# Nanobody mutations against a Streptomyces ATP-grasp target RiPP

Target, an ATP-grasp target RiPP from Streptomyces: MISHVTIDQRDVTYDPRAEQAALPVTIHHRDGVTQPSVLVMDPGQMELYAIQLEQAIAKRKASREAVVR

Starting nanobody, numbered sequentially along the chain: QVQLQESGGGLVQAGGSLKLSCTASGLTSSIYYMGWFRQIARKKREFVASIWTTSGITNYLDSVKGRFIISRDDAKNTLYLQMNSLKPEDTAVYYCAAIARFSSGYGIYVFPYWGQGTQVTVSS

Folding the sequences together gives this model.
């Protein structure tokens, strides 16, 4: 049973012939087994995920500013 | 439908070199991404290097950058790992792995195809 997925600390690569990027990830199972994996993205998904991550960063910033004031 | 077989492992002194080979057979035209992994007994497999078979674009584990070189001979369906400046901590069973393109161009892909492994032992 899958527990979670982590992103590996390696650079993303992009293959212009396939028009795909590979982001190395690791699948973690509840029993401690791990599987090396790759998140494959096309250009539209790369742009979408960048927007989603920027939204998360903005929400964190807003939360920290609310605490400090 | 893809079979992988590694060769080229052995015993070598620290500072030495080895070249590993991985020959692919079966439906090899579907292979789009290949890599080398290594494993010390009872530990998880560690990524070493990868290559896109279409473009030759590579990725490396930081600790092997500048020492290891992944390459591929398309005509022979053979993946290579040139290992230079070997250190005792490089001692492991080395595995070749491959991903075939299935249907869509996106999502999380596990490596369905693995070789049997080849032992590399680096002595002090």
């Amino acid at each position: 049973m899958i527990s979670h997925v982590t992103i590996d600390q390696r650079d993303v690569t992009y293959d212009p012939r396939a028009e795909q990027a590979a982001l190395p990830v690791t699948i973690h199972h509840r029993d401690g087994v791990t599987q090396p994996s790759v998140l494959v993205m096309d250009p539209g998904q790369m742009e979408l995920y960048a927007i989603q991550l920027e939204q998360a960063i903005a929400k964190r910033k807003a939360s920290r500013e609310a605490v400090v004031r | 439908q893809v079979q992988l077989q590694e060769s080229g492992g052995g015993l070598v002194q620290a500072g030495g070199s080895l070249k590993l080979s991985c020959t692919a057979s079966g439906l090899t035209s579907s292979i789009y991404y290949m890599g080398w992994f290594r494993q010390i007994a009872r530990k998880k497999r560690e990524f070493v290097a990868s290559i896109w078979t279409t473009s030759g674009i590579t990725n490396y584990l930081d600790s092997v950058k500048g020492r290891f070189i992944i390459s591929r001979d398309d005509a022979k369906n053979t993946l290579y790992l040139q290992m230079n400046s070997l250190k005792p901590e490089d001692t492991a069973v080395y595995y070749c792995a491959a991903i075939a393109r299935f249907s869509s161009g996106y999502g999380i892909y596990v490596f369905p195809y693995w070789g049997q492994g080849t032992q590399v032992t680096v002595s002090s």

All structures and effects described here came from structure prediction and may not reflect real binding.

## Design 1: binder position 102

With phenylalanine 102 to serine in CDR3, predicted binding got worse. Phe102 had made no consistent contact with the target, yet the serine variant could not be placed on it reliably. The contacts did not explain the loss, although the ring may have supported the loop's shape. The starting nanobody remained the working design.

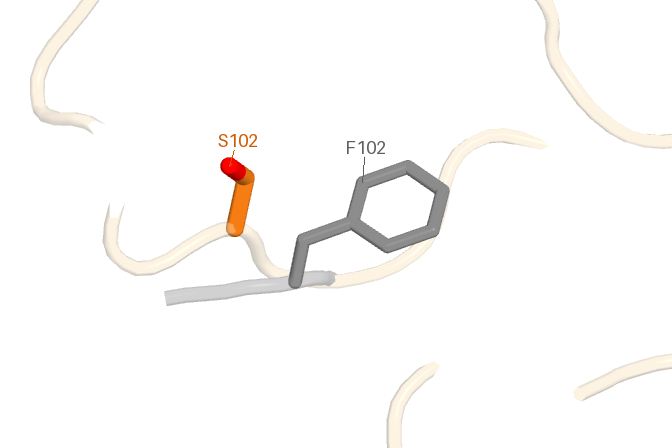
Phenylalanine 102 to serine, with the old side chain gray and the new one orange; target residues, blue in the close-ups, are too distant to appear here. Throughout, dashed lines are the polar contacts of just the one model drawn; only those that persist from model to model count as bonds in the text.

## Design 2: binder position 54

Applied to CDR2, threonine 54 to serine was predicted to be highly beneficial for binding. Thr54 had hydrogen-bonded to target Asp15 and, through its backbone, to target Arg17. Ser54 kept only the backbone bond, while binder Lys65 gained a salt bridge to target Asp11. Removing a methyl group may have let CDR2 settle more easily against the target loop, though the local contacts did not account for so large a gain. This became the working design.

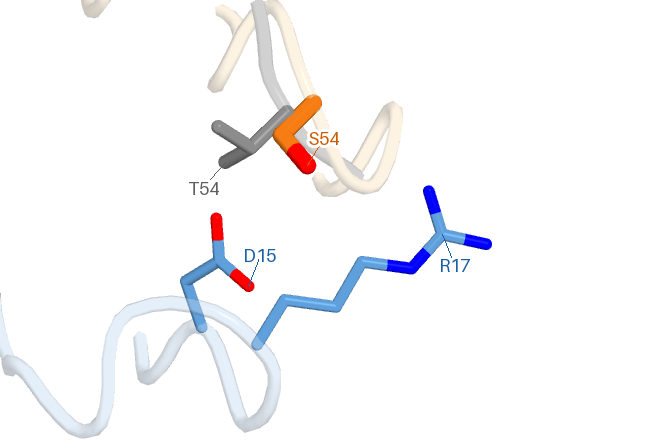
Threonine 54 to serine, beside target Asp15 and Arg17.

## Design 3: binder positions 57, 106 and 111

As a result of isoleucine 57 to serine in CDR2, with tyrosine 106 to glycine and phenylalanine 111 to tyrosine in CDR3, predicted affinity fell sharply. Ile57 had rested on target Thr13, Tyr106 on target Gln45, and Phe111 along the target strand from Pro36 to Val38. No reliable complex emerged. Lost packing was a possible cause, but no single mutation could be blamed, and the set was dropped.

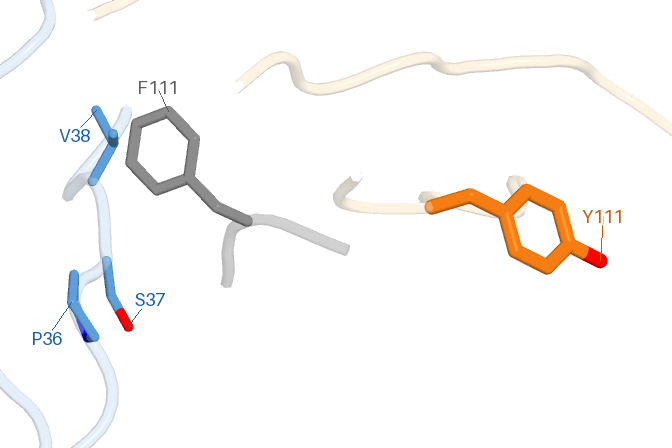
Phenylalanine 111 to tyrosine, overlaid on the earlier pose near target Pro36, Ser37 and Val38.

## Design 4: binder position 106

Compared with the working design, tyrosine 106 to glycine alone gave roughly equivalent predicted binding. The tyrosine had leaned on Gln45 in a target helix, whereas glycine only grazed target Val40 and Gln45. The backbone of binder Ser103 gained a hydrogen bond to target Gln20. The ring therefore seemed dispensable, but the mutation was not adopted.

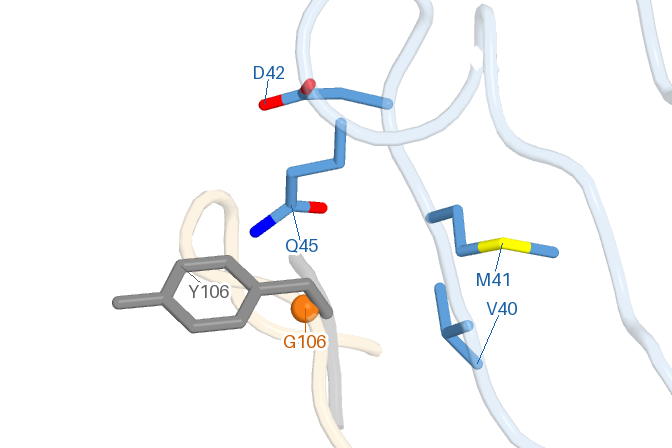
Tyrosine 106 to glycine, near target Val40, Met41, Asp42 and Gln45.

## Design 5: binder positions 57, 106 and 110

The variant combining isoleucine 57 to lysine, tyrosine 106 to tryptophan and valine 110 to histidine was modelled as a much weaker binder. The original side chains had packed against target Thr13, Gln45 and Gln35, respectively, and the variant had no dependable binding mode. A new charge in CDR2 or greater bulk in CDR3 may have interfered, but the effects were not separated. None was kept.

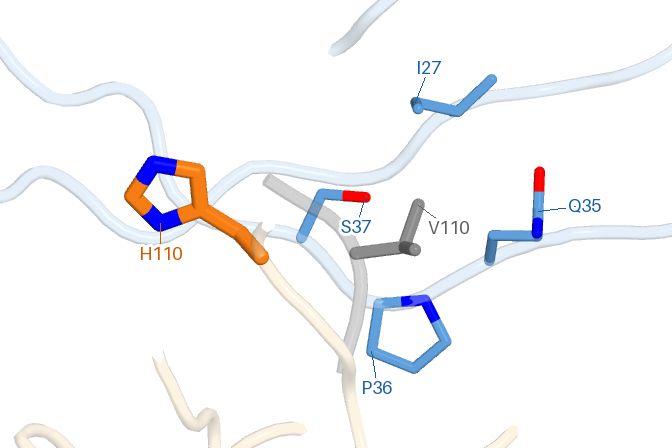
Valine 110 to histidine, overlaid on the earlier pose near target Ile27, Gln35, Pro36 and Ser37.

## Design 6: binder position 106

With tyrosine 106 to histidine, predicted binding stayed about where it was. The smaller, more polar ring lay against target Gln45 as tyrosine had. Together with the glycine result, this suggested that the contact contributed little. The working design kept Tyr106.

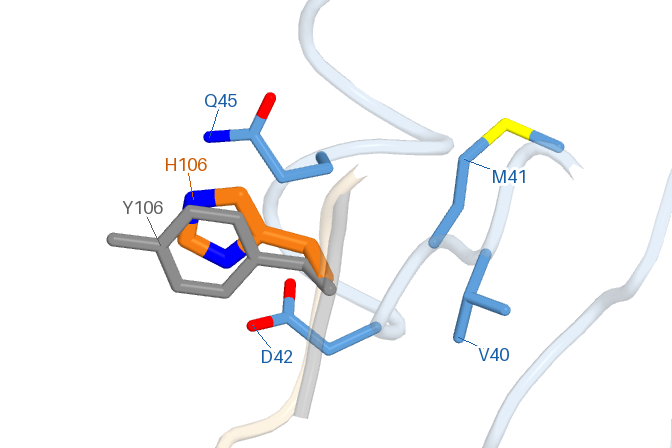
Tyrosine 106 to histidine, near target Val40, Met41, Asp42 and Gln45.

## Design 7: binder position 105

Applied to CDR3, glycine 105 to aspartate was predicted to be severely detrimental to binding. The Gly105 backbone had hydrogen-bonded to target Gln20, and the variant could not be docked with confidence. Glycine permits backbone angles that other residues disfavor, so aspartate may have distorted the loop or brought a charge where there was little room. Gly105 was retained.

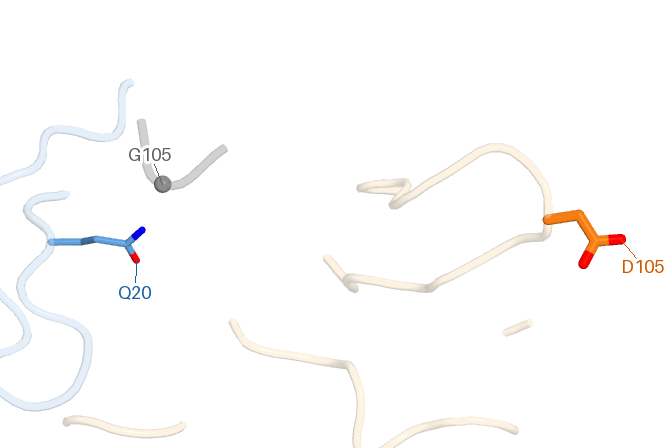
Glycine 105 to aspartate, overlaid on the earlier pose near target Gln20.

## Design 8: binder positions 110, 111 and 112

As a result of valine 110 to threonine, phenylalanine 111 to tyrosine and proline 112 to aspartate, all in CDR3, predicted affinity increased. Threonine, shaped like valine but bearing a hydroxyl, stayed against target Gln35 and added a hydrogen bond to target Ser37. Tyr111 packed only on Pro36 of the target's Pro36 to Val38 stretch, but formed a main-chain hydrogen bond with it. Neither proline nor aspartate at 112 made a lasting contact.

Elsewhere, binder Ile57 reached target Pro16, while binder Lys44, Lys65 and Phe102 lost their contacts with target Thr34, Asp11 and Gln20, respectively. Better pairing with the target strand plausibly outweighed these losses, though no mutation could be credited alone. All three entered the working design.

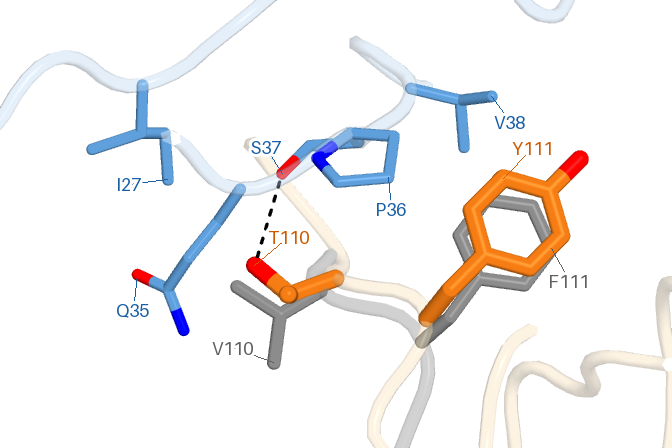
Valine 110 to threonine and phenylalanine 111 to tyrosine, near target Ile27 and Gln35 to Val38.

## Design 9: binder positions 106, 110 and 111

Against the new working design, tyrosine 106 to glutamate, threonine 110 to tyrosine and tyrosine 111 to phenylalanine together gave far weaker predicted binding. The replaced residues had packed on target Gln45, Gln35 and Pro36, with hydrogen bonds to Ser37 and Pro36, and the variant's placement was uncertain. Phenylalanine had been tolerated at 111 before, which made the bulk at 110 or the charge at 106 likelier causes. The set was discarded.

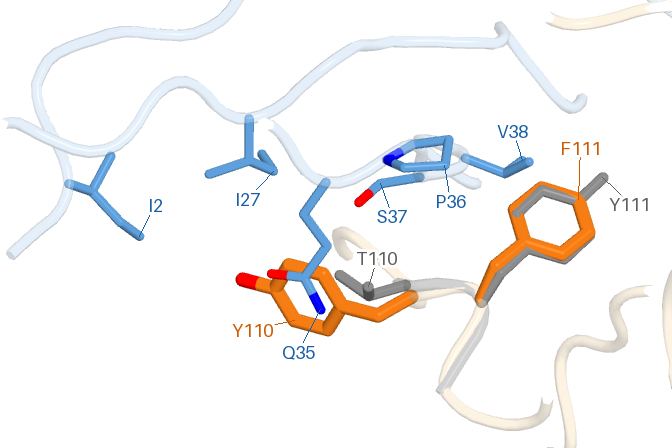
Threonine 110 to tyrosine and tyrosine 111 to phenylalanine, near target Ile2, Ile27 and Gln35 to Val38.

## Design 10: binder position 106

As a variant of the current working design, tyrosine 106 to glycine was modelled as a stronger binder. As in design 4, packing on target Gln45 gave way to glancing contact with Val40 and Gln45, so the contacts did not explain the gain. Added flexibility may have helped only once positions 110 to 112 had changed. Gly106 was carried forward.

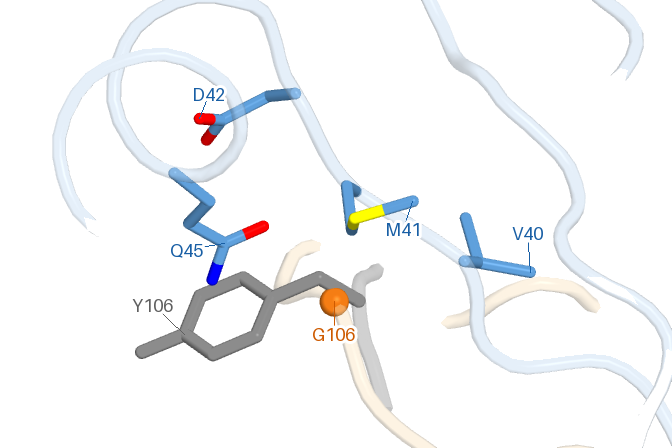
Tyrosine 106 to glycine, near target Val40, Met41, Asp42 and Gln45.

## Design 11: binder positions 33, 109 and 110

With tyrosine 33 to histidine in CDR1, plus tyrosine 109 to threonine and threonine 110 to isoleucine in CDR3, predicted binding got much worse. Tyr33 had covered target Ala22 and Val38. Tyr109 had paired its backbone with target Val38 and packed on Val40, while Thr110 had bonded to target Ser37. No credible complex was obtained. Losing aromatic surface and a hydroxyl partner together may have undermined the grip on this strand, and the mutations were dropped.

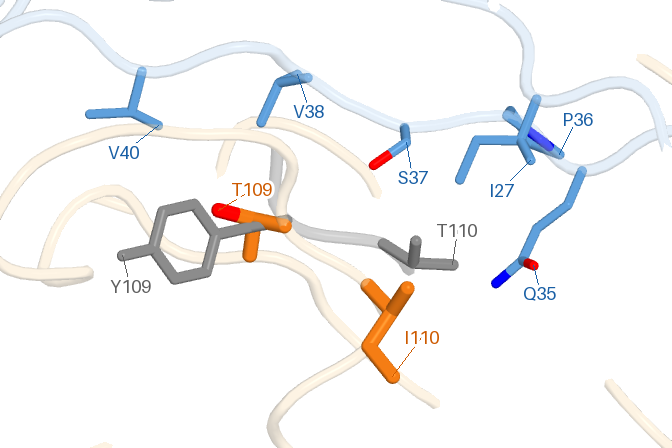
Tyrosine 109 to threonine and threonine 110 to isoleucine, near target Ile27, Gln35 to Val38, and Val40.

## Design 12: binder positions 54, 55 and 99

Applied together, serine 54 to asparagine and serine 55 to asparagine in CDR2, with isoleucine 99 to glutamine in CDR3, were predicted to be strongly detrimental. In the working design both serines hydrogen-bonded to target Asp15, the Ser54 backbone bonded to target Arg17, and Ile99 lay against target Val38. The variant found no reliable position. Larger amides may have fitted poorly around Asp15, or glutamine may have spoiled a nonpolar contact. None was kept.

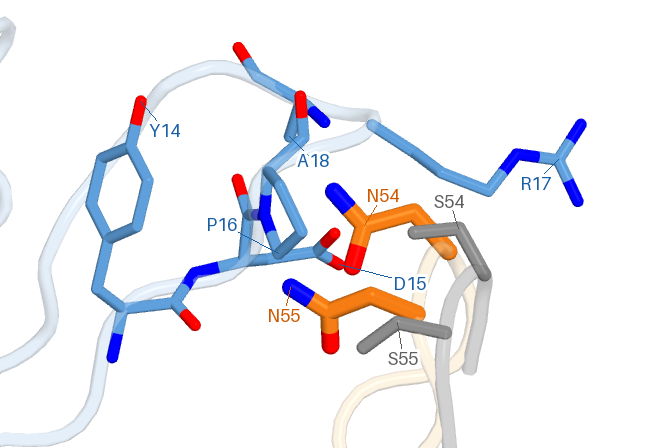
Serine 54 to asparagine and serine 55 to asparagine, overlaid on the earlier pose near target Tyr14 to Ala18.

## Design 13: binder position 33

As a result of tyrosine 33 to serine, predicted affinity decreased steeply. The CDR1 ring had spanned target Ala22 and Val38, and without it the complex could not be modelled confidently. Serine was presumably too short and polar to cover this hydrophobic patch. Tyr33 was retained.

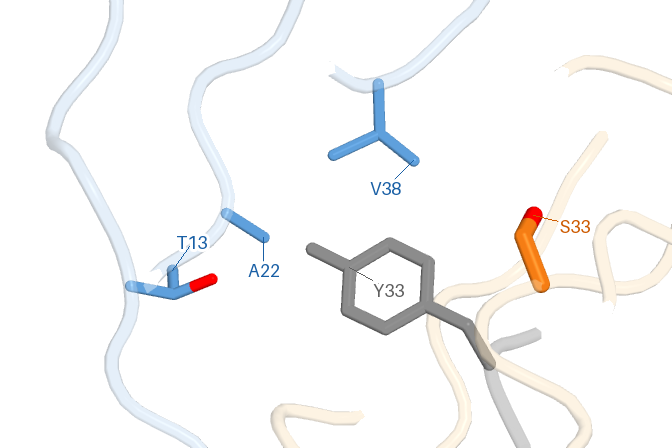
Tyrosine 33 to serine, near target Thr13, Ala22 and Val38.

## Design 14: binder position 109

Relative to the working design, tyrosine 109 to phenylalanine was about equivalent in predicted binding. Phenylalanine preserved both the main-chain hydrogen bond with target Val38 and the packing on target Val40, suggesting that the hydroxyl added little. The working design was left unchanged.

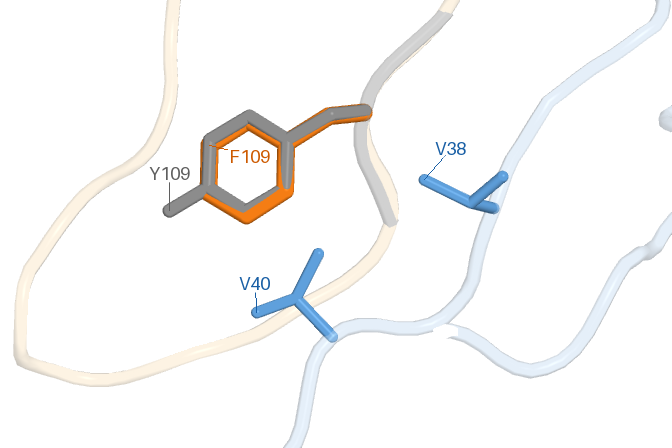
Tyrosine 109 to phenylalanine, beside target Val38 and Val40.

## Design 15: binder position 108

The CDR3 variant isoleucine 108 to aspartate was expected to be a far weaker binder. Ile108 had nestled among target Val5, Val25, Ile27 and Leu39, and the aspartate variant had no trustworthy pose. Burying a carboxylate among these hydrocarbon side chains would probably cost its hydration and offer no polar partner in return. Ile108 stayed.

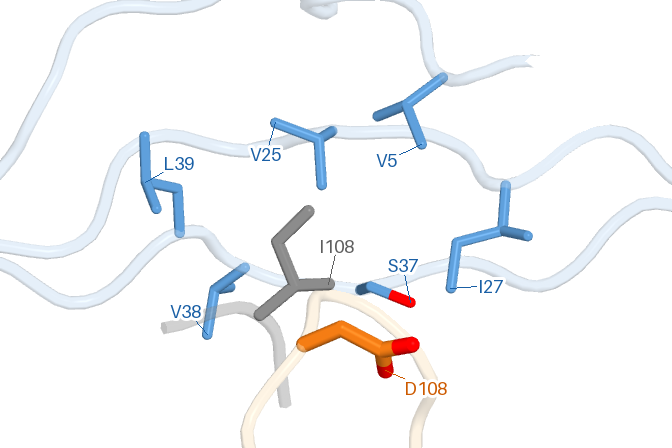
Isoleucine 108 to aspartate, overlaid on the earlier pose near target Val5, Val25, Ile27 and Leu39.

## Design 16: binder position 33

With tyrosine 33 to histidine alone, predicted binding got far worse. His33 lost target Ala22 and only brushed Val38. Binder Trp52 also came away from target Gln20 and Ala21, and binder Ile57 from target Thr13. New contacts from binder Tyr32 to target Gln20 and Val40 did not compensate. As with serine, a smaller, more polar residue seemed unable to fill the site, and this mutation could by itself have accounted for design 11. It was not adopted.

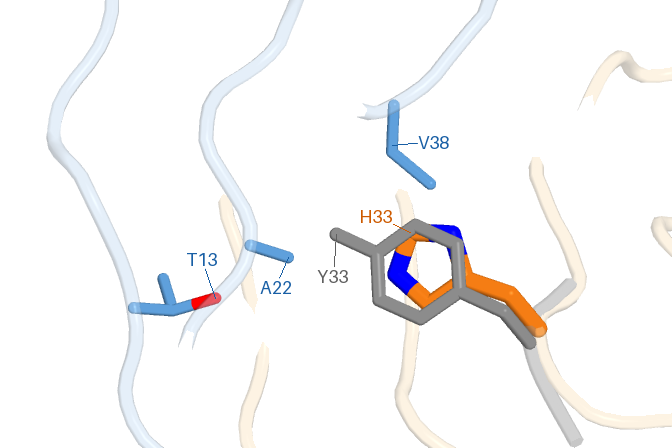
Tyrosine 33 to histidine, near target Thr13, Ala22 and Val38.

## Design 17: binder position 52

Applied to CDR2, tryptophan 52 to serine was predicted to be very detrimental to binding. Trp52 had hydrogen-bonded to target Thr13 and lain across Asp15, Gln20, Ala21 and Ala22, whereas serine only skimmed Asp15. Binder Tyr33 lost its packing on target Ala22 and Val38, and binder Asn59 shifted from target Thr13 to Arg10. Binder Tyr32 and Arg101 gained contacts with target Val40 and Gln20, respectively, without restoring predicted binding. With design 16, this suggested that Trp52 and Tyr33 held each other in place. Trp52 was retained.

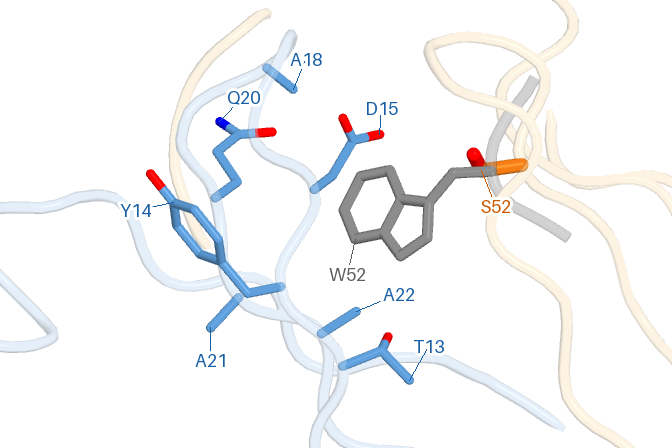
Tryptophan 52 to serine, near target Thr13, Asp15 and Gln20 to Ala22.

## The final design and what the target favored

Design 10 was the best overall, with a confidently modelled interface and far better predicted binding than the starting nanobody. It carried threonine 54 to serine, tyrosine 106 to glycine, valine 110 to threonine, phenylalanine 111 to tyrosine and proline 112 to aspartate.

Final sequence: QVQLQESGGGLVQAGGSLKLSCTASGLTSSIYYMGWFRQIARKKREFVASIWTSSGITNYLDSVKGRFIISRDDAKNTLYLQMNSLKPEDTAVYYCAAIARFSSGGGIYTYDYWGQGTQVTVSS

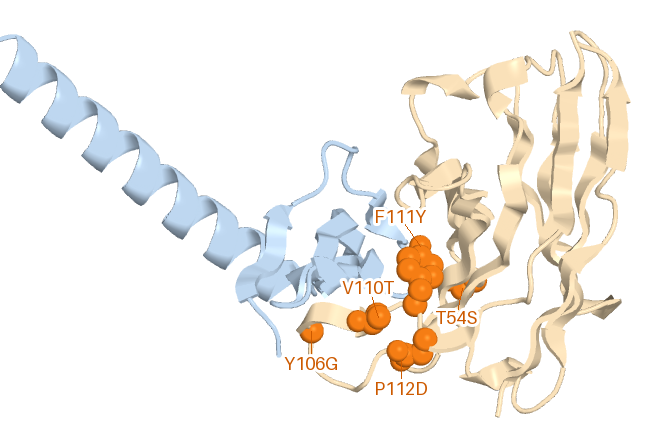
The final complex, with the target pale blue, the binder pale orange and side chains that differ from the start as orange spheres.

The predictions favored a CDR3 running along the target strand from Gln35 to Val40, with binder Gly107, Tyr109 and Tyr111 pairing through their backbones. Position 108 called for a hydrophobic side chain against target Val5, Val25, Ile27 and Leu39, and either tyrosine or phenylalanine served at 109. Threonine at 110 suited target Ser37, although its benefit was seen only in combination. Binder Ile99 and Phe102 added packing on target Val38, and framework Phe37 and Trp114 on target Pro36.

They also favored large aromatics at binder positions 33 and 52, over target Ala22 and its neighbors, and small hydroxyl side chains at 54 and 55, beside target Asp15. Position 106 was permissive, with glycine preferred in the later background. The predictions argued against smaller polar residues at binder positions 33, 52 and 102, and against aspartate in place of Gly105 or Ile108.